# Substitutions in a nanobody directed at a bacterial MbtH domain protein

The starting design, a 119-residue nanobody (VHH), had no reliably predicted position on its target, a bacterial MbtH domain protein. All structures, and every gain, loss or retention of binding, were computed rather than measured.

Target sequence: MNNPFDNESGEFVVLINDEGQHSLWPTFRETPKGWRIAFGEGGRSRAECLGYIEQAWTDIRPLSLRA

Starting nanobody: QVQLVESGGGLVQAGGSLRLSCAASGSTSSIIHMGWYRQAPGKQRELVATITRGGRTNYADSVKGRFTISRDNAKNTVYLQMNSLKPEDTAVYYCRHIDVSGVPYNGYWGQGTQVTVSS

Backbone model:
Amino acid sequence: MNNPFDNESGEFVVLINDEGQHSLWPTFRETPKGWRIAFGEGGRSRAECLGYIEQAWTDIRPLSLRA
Amino acid sequence: QVQLVESGGGLVQAGGSLRLSCAASGSTSSIIHMGWYRQAPGKQRELVATITRGGRTNYADSVKGRFTISRDNAKNTVYLQMNSLKPEDTAVYYCRHIDVSGVPYNGYWGQGTQVTVSS
Repeated sequence: MNNPFDNESGEFVVLINDEGQHSLWPTFRETPKGWRIAFGEGGRSRAECLGYIEQAWTDIRPLSLRA
Repeated sequence: QVQLVESGGGLVQAGGSLRLSCAASGSTSSIIHMGWYRQAPGKQRELVATITRGGRTNYADSVKGRFTISRDNAKNTVYLQMNSLKPEDTAVYYCRHIDVSGVPYNGYWGQGTQVTVSS
């Protein structure tokens, strides 16, 4: 397995952007421009981060559909 | 990679019912949200219904009480039960699955299924 986003034992954060979109992000990777930590600063489990996203991201409309 | 296949569209009389299905294949473990959108001729694509992994639903006001979204997590399949259909429900219906791993645009779209409601 070479995909760090699928590593069940990895450390993750939840990122959020100004459009309210959320992302599961491994802690060892640089945070992309336009995103900030919404949950799990310092690292949390993959399951915890996914649970957070499920509760926090209730309106999944992307920017392209909210002109 | 995730591939989505919609089915269940067709022609139906006003007041009738249809059930749409959308099955996902591929790597699906980080798909958190599933949903249905529609696009009528000459209009922008609009949200119809969404459902979270845990079953929390949201509906557009125009379909509340008539449409029901559901999902089967074991089959990675989302359904839309459409009752009391009206001519204004005529559109191409698209399913979408949101994969939250990585870049912010990992949402997947199906090719669409036509729903036509005659008066």

Numbering runs sequentially along each chain and follows no antibody scheme. Every substitution was in the nanobody, and each mutant was built on and compared with the reference, the best design up to that point.

1. Leucine was put in place of Ser29 (CDR1) and isoleucine in place of Asn58 (CDR2), neither of which had assignable contacts. The predicted interface bound about as well as before. Its geometry remained uncertain, and the starting design stayed the reference.

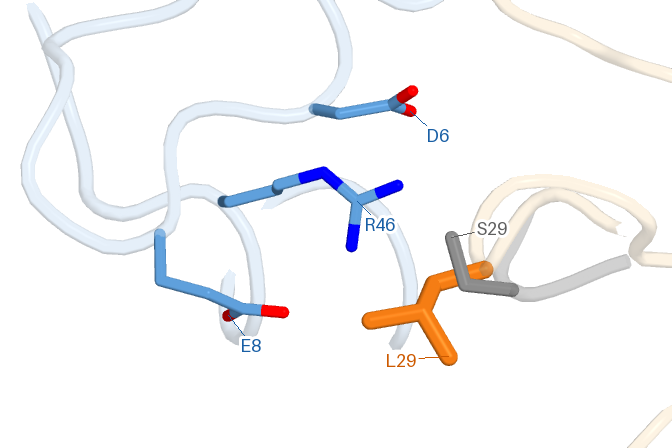
Leucine (orange) in place of Ser29 (gray), with target Asp6, Glu8 and Arg46 in blue. Each close-up shows one of several predicted models, with close polar atoms joined by dashes; the discussion ignores those that don't recur across predictions.

2. Histidine was put in place of Tyr105 (CDR3), whose partners were likewise undefined. This mutant was predicted to bind about as tightly as the reference. Exchanging one aromatic ring for another left the nanobody unsettled, and histidine was not kept.

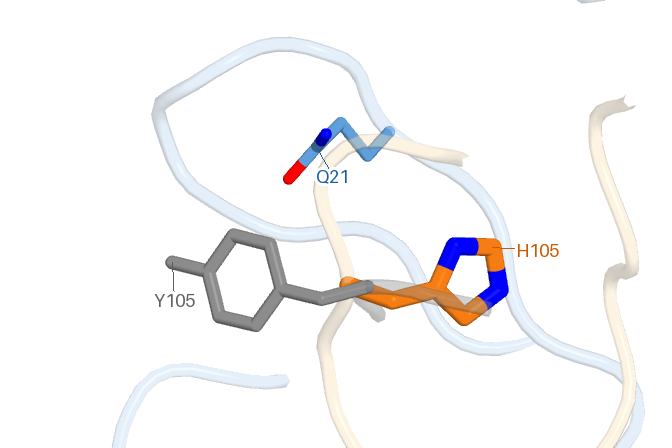
Histidine in place of Tyr105, with target Gln21.

3. Valine was put in place of the same Tyr105. The substitution strengthened predicted binding, and this mutant became the reference. The nanobody now took a defined position, with Val105 against target Ser23, Trp35 and Trp57. A compact aliphatic group probably fitted beside these tryptophans better than either ring had.

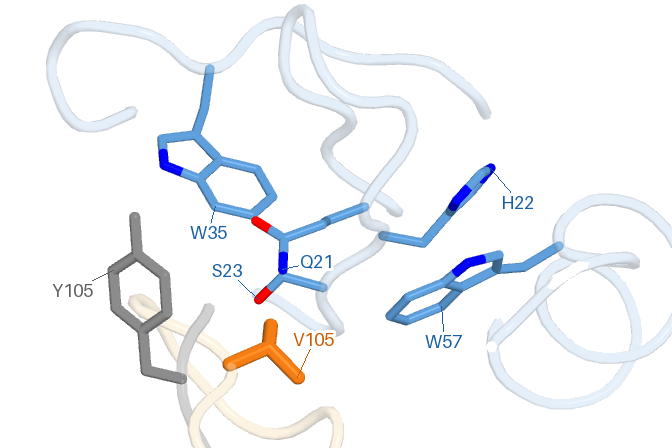
Valine in place of Tyr105, with target Ser23, Trp35 and Trp57.

4. Isoleucine was put in place of Thr50 (CDR2), which rested on target Ile60, and threonine in place of Arg96 (CDR3), which had no consistent partner. Computed affinity probably fell, and both were discarded. The mutant could not be placed reliably, and neither substitution could be singled out.

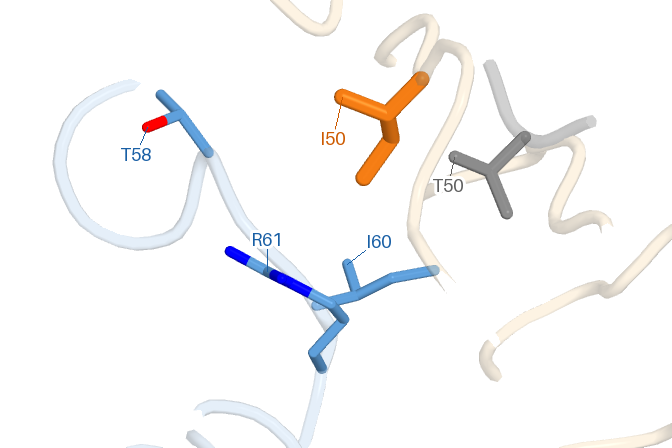
Isoleucine in place of Thr50, with target Thr58, Ile60 and Arg61.

5. Leucine was put in place of Gly102 (CDR3), whose backbone hydrogen-bonded to target Ser23 and the main chain of target Leu24. The modelled interface bound worse, so glycine stayed. No clear binding orientation survived, suggesting that a bulky side chain kept the loop from approaching this target strand.

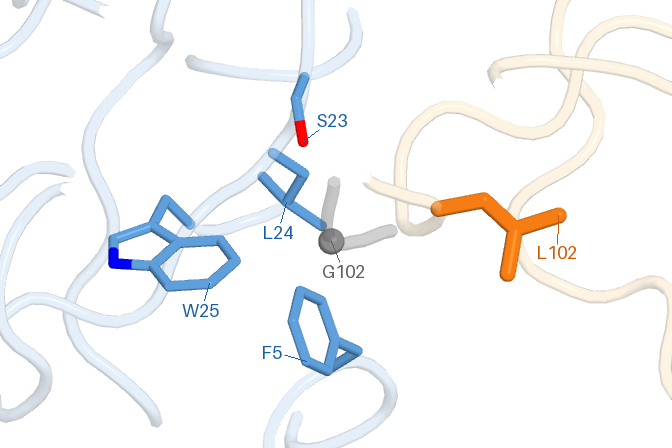
Leucine in place of Gly102, with target Phe5, Ser23, Leu24 and Trp25.

6. In CDR2, methionine was put in place of Thr52, which had no regular contact, and serine in place of Gly54, which grazed target Glu54. The mutant was predicted to bind more tightly and became the reference. Met52 lay against target Glu54 and Thr58, while the Ser54 backbone hydrogen-bonded to that glutamate. Either may have helped secure the loop to the target helix.

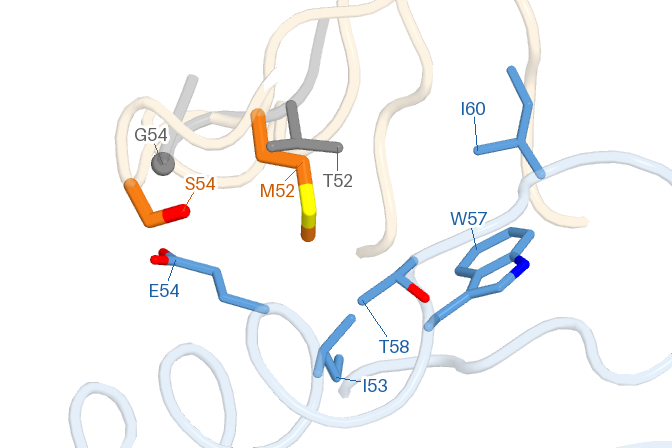
Methionine in place of Thr52 and serine in place of Gly54, with target Glu54 and Thr58.

7. Leucine was put in place of Arg56 (CDR2), which leaned on target Thr58. This left predicted binding essentially as it was, and arginine was retained. Leucine made the same contact, which apparently required no positive charge.

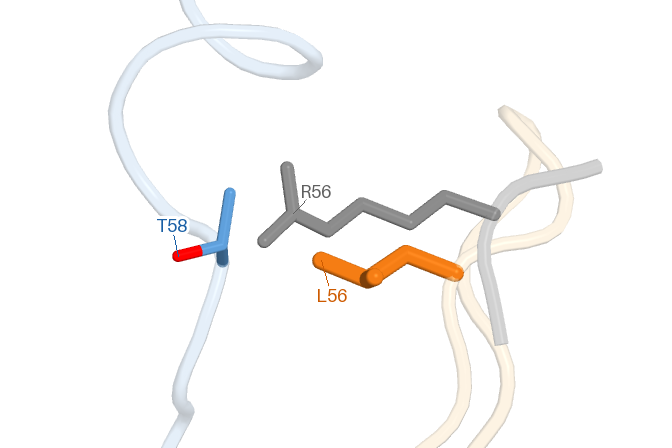
Leucine in place of Arg56, with target Thr58.

8. This mutant carried threonine in place of Ser30 (CDR1), aspartate in place of Ser54, histidine in place of Arg56 and methionine in place of Ser101 (CDR3). The old residues respectively brushed target Arg46, hydrogen-bonded to Glu54, and touched Thr58 and Phe5. Computed affinity fell sharply, and the set was dropped. Thr30 grazed target Leu24 as well as Arg46, and Met101 added target Asp6, but both CDR2 positions disengaged. Repulsion between Asp54 and target Glu54 may have contributed.

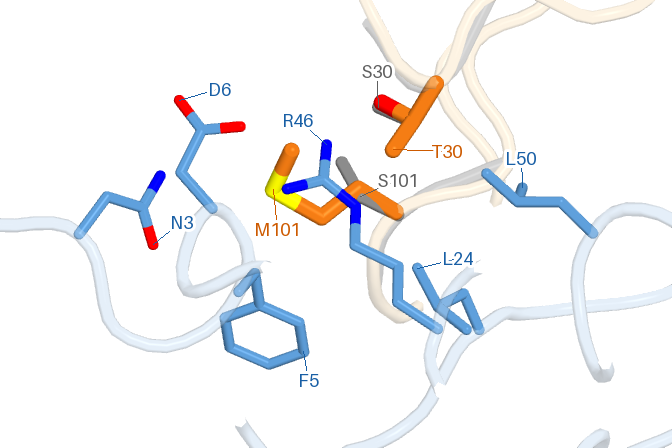
Methionine in place of Ser101 and threonine in place of Ser30, with target Phe5, Asp6, Leu24 and Arg46.

9. In CDR3, isoleucine was put in place of Val100 and proline in place of Val103. Val100 made backbone hydrogen bonds to target Ser23 and Leu24 and touched Ile53 and Trp57; Val103 lay against target Trp25, Pro32 and Trp35. The modelled interface bound far worse, and both valines stayed. The new residues kept those contacts, but Ile32 lost target Leu50, and Val105 lost target Ser23 and Trp57. Extra bulk or a stiffer loop may have shifted the nanobody.

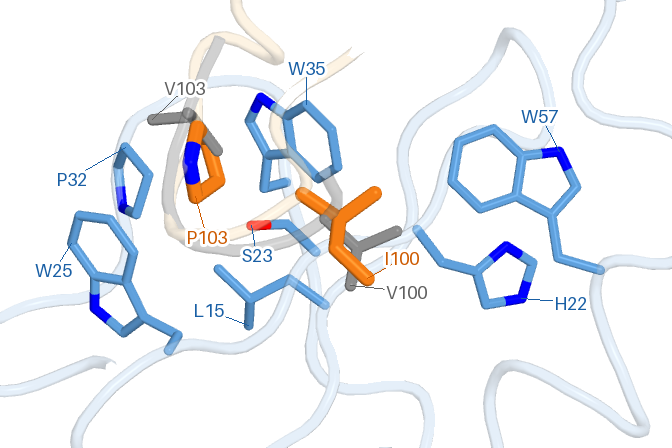
Isoleucine in place of Val100 and proline in place of Val103, with target Ser23, Trp25, Pro32, Trp35 and Trp57.

10. Valine was put in place of Ile32 (CDR1), which contacted Leu50, Ile53 and Glu54 on the target helix. The mutant was predicted to bind more tightly and became the reference. Val32 kept only the Glu54 contact, while Arg56 gained a hydrogen bond to that residue's backbone. The shorter side chain may have let CDR2 settle closer, although binder Arg53 now approached the similarly charged target Arg46.

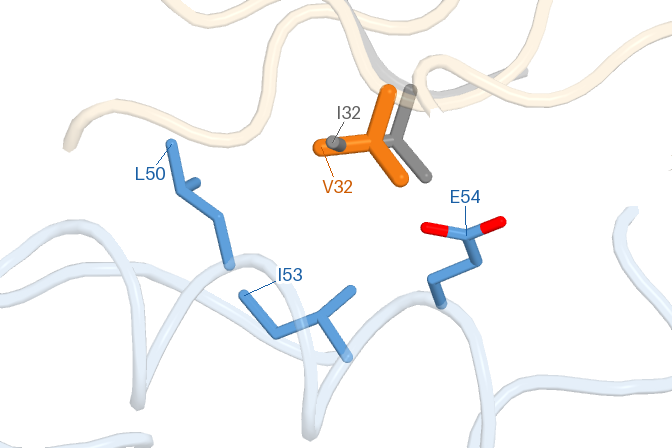
Valine in place of Ile32, with target Leu50, Ile53 and Glu54.

11. This mutant had leucine in place of Ser29, arginine in place of Ser30, phenylalanine in place of Thr50 and histidine in place of Arg56. Both serines hydrogen-bonded to target Arg46, and Ser29 also to Asp6; Thr50 skimmed target Ile60, and Arg56 bonded to the target Glu54 backbone. The substitutions greatly weakened predicted binding and were rejected. No dependable placement remained, perhaps because the serine hydroxyls were lost and a positive charge faced target Arg46.

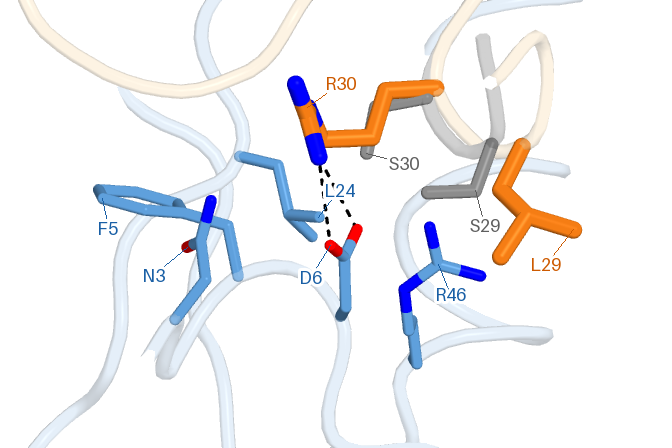
Arginine in place of Ser30 and leucine in place of Ser29, with target Asp6 and Arg46.

12. Leucine was put in place of Met52, tyrosine in place of Arg56, threonine in place of Gly102 and alanine in place of Val105. Met52 and Arg56 engaged target Glu54, Gly102 bonded to target Ser23 and Leu24, and Val105 met target Ser23, Trp35 and Trp57. Computed affinity fell steeply, and the reference stood. The complex became ill-defined, possibly through crowding at position 102 or reduced packing at 105.

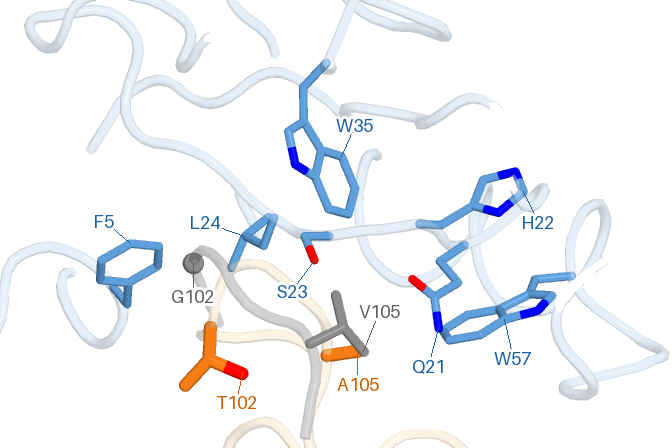
Alanine in place of Val105 and threonine in place of Gly102, with target Ser23, Leu24, Trp35 and Trp57.

13. Tyrosine was put in place of Ser54, which hydrogen-bonded to target Glu54. The modelled interface bound much the same, and serine stayed. Tyr54 lay against the glutamate and bonded to it through the backbone, but binder His33 lost its hydrogen bond to the target Trp57 backbone. Gain and loss may have cancelled.

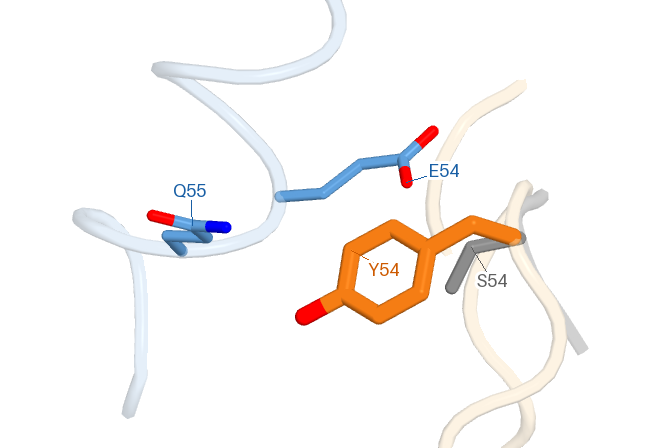
Tyrosine in place of Ser54, with target Glu54 and Gln55.

14. This mutant combined threonine in place of Met52, serine in place of Gly102, alanine in place of Val103 and aspartate in place of Gly107 (CDR3). Met52 touched target Glu54, Gly102 bonded to target Ser23 and Leu24, Val103 met target Trp25, Pro32 and Trp35, and Gly107 had no stable partner. The mutant was predicted to bind more tightly and became the reference. Thr52 added a hydrogen bond to target Glu54, Ser102 kept only the Ser23 bond, Ala103 kept both tryptophans, and Asp107 remained unengaged. Thr50 settled on target Ile60 and Pro104 on target Trp35, while Val105 traded target Ser23 and Trp35 for Gln21, and Arg56 lost its hydrogen bond. The gain may reflect this broad rearrangement, with no single substitution identifiable as the cause.

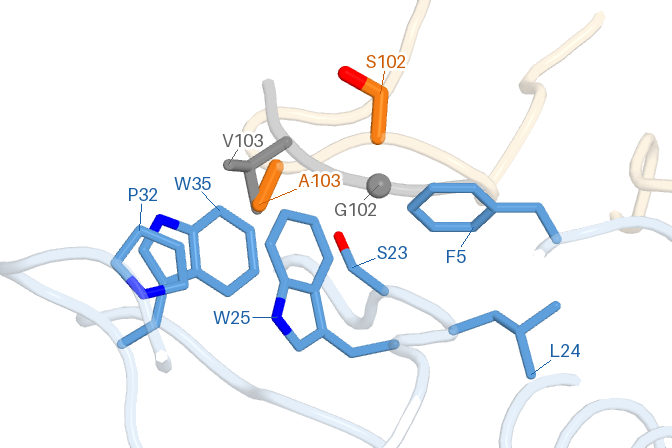
Alanine in place of Val103 and serine in place of Gly102, with target Ser23, Leu24, Trp25, Pro32 and Trp35.

15. Leucine was put in place of Arg53 (CDR2), which lay near target Arg46. The substitution weakened predicted binding and was not kept. Leu53 removed the pairing of like charges and rested on target Leu50, so the contacts did not explain the loss.

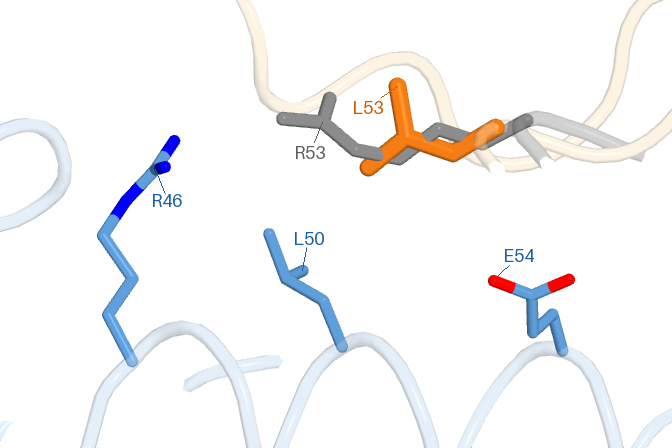
Leucine in place of Arg53, with target Arg46, Leu50 and Glu54.

16. Tyrosine was put in place of His33 (CDR1) and glycine in place of Val100. His33 hydrogen-bonded to the target Trp57 backbone and lay against Trp57 and Ile60; Val100 paired with the target Leu24 backbone and touched Ile53. Computed affinity fell markedly, and neither was adopted. The nanobody lost its defined position, plausibly because tyrosine was too large or glycine loosened CDR3.

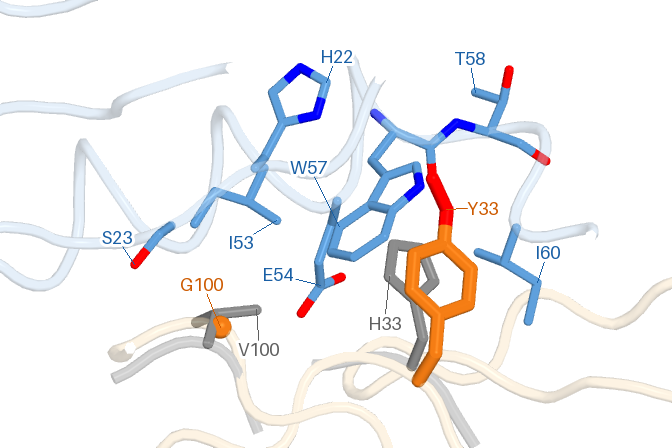
Tyrosine in place of His33 and glycine in place of Val100, with target Ile53, Trp57 and Ile60.

Mutant 14 was the best overall, with a confidently modelled interface and far stronger predicted binding than the starting design. It differed from the start by Val32, Ser54, Ser102, Ala103, Val105 and Asp107.

Final nanobody: QVQLVESGGGLVQAGGSLRLSCAASGSTSSIVHMGWYRQAPGKQRELVATITRSGRTNYADSVKGRFTISRDNAKNTVYLQMNSLKPEDTAVYYCRHIDVSSAPVNDYWGQGTQVTVSS

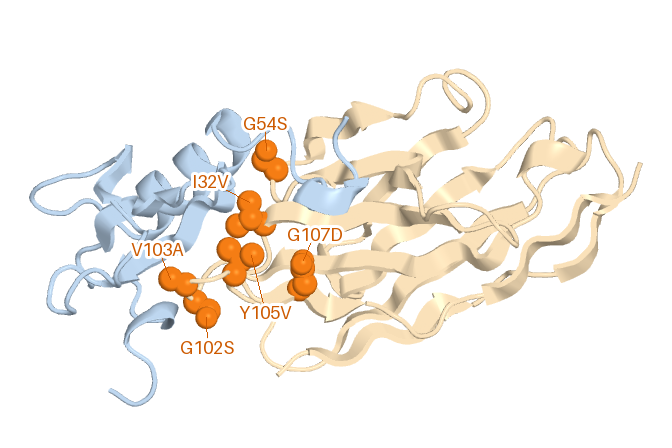
The final complex, with the target pale blue, the nanobody pale orange and side chains differing from the start as orange spheres.

The predictions favored a CDR3 that hydrogen-bonded through its backbone to the target strand at Gln21, Ser23 and Leu24, and set compact nonpolar residues (Ile98, Val100, Ala103, Pro104, Val105) against the target's tryptophans and isoleucines. Valines at binder positions 105 and 32 were the individually supported gains. Small hydroxyl-bearing residues suited the charged sites, with Ser29 and Ser30 at target Asp6 and Arg46, and Thr52 and Ser54 at target Glu54. Binder His33, Thr50 and Arg96, with framework Tyr37, Gln44 and Leu47, held the target stretch from Trp57 to Leu65.

The predictions disfavored tyrosine or histidine at binder position 105 and leucine at 102 or 53. On the weaker evidence of combined substitutions, they also argued against enlarging Ser30, His33 or Thr50, replacing Val100, or placing an acidic side chain beside target Glu54.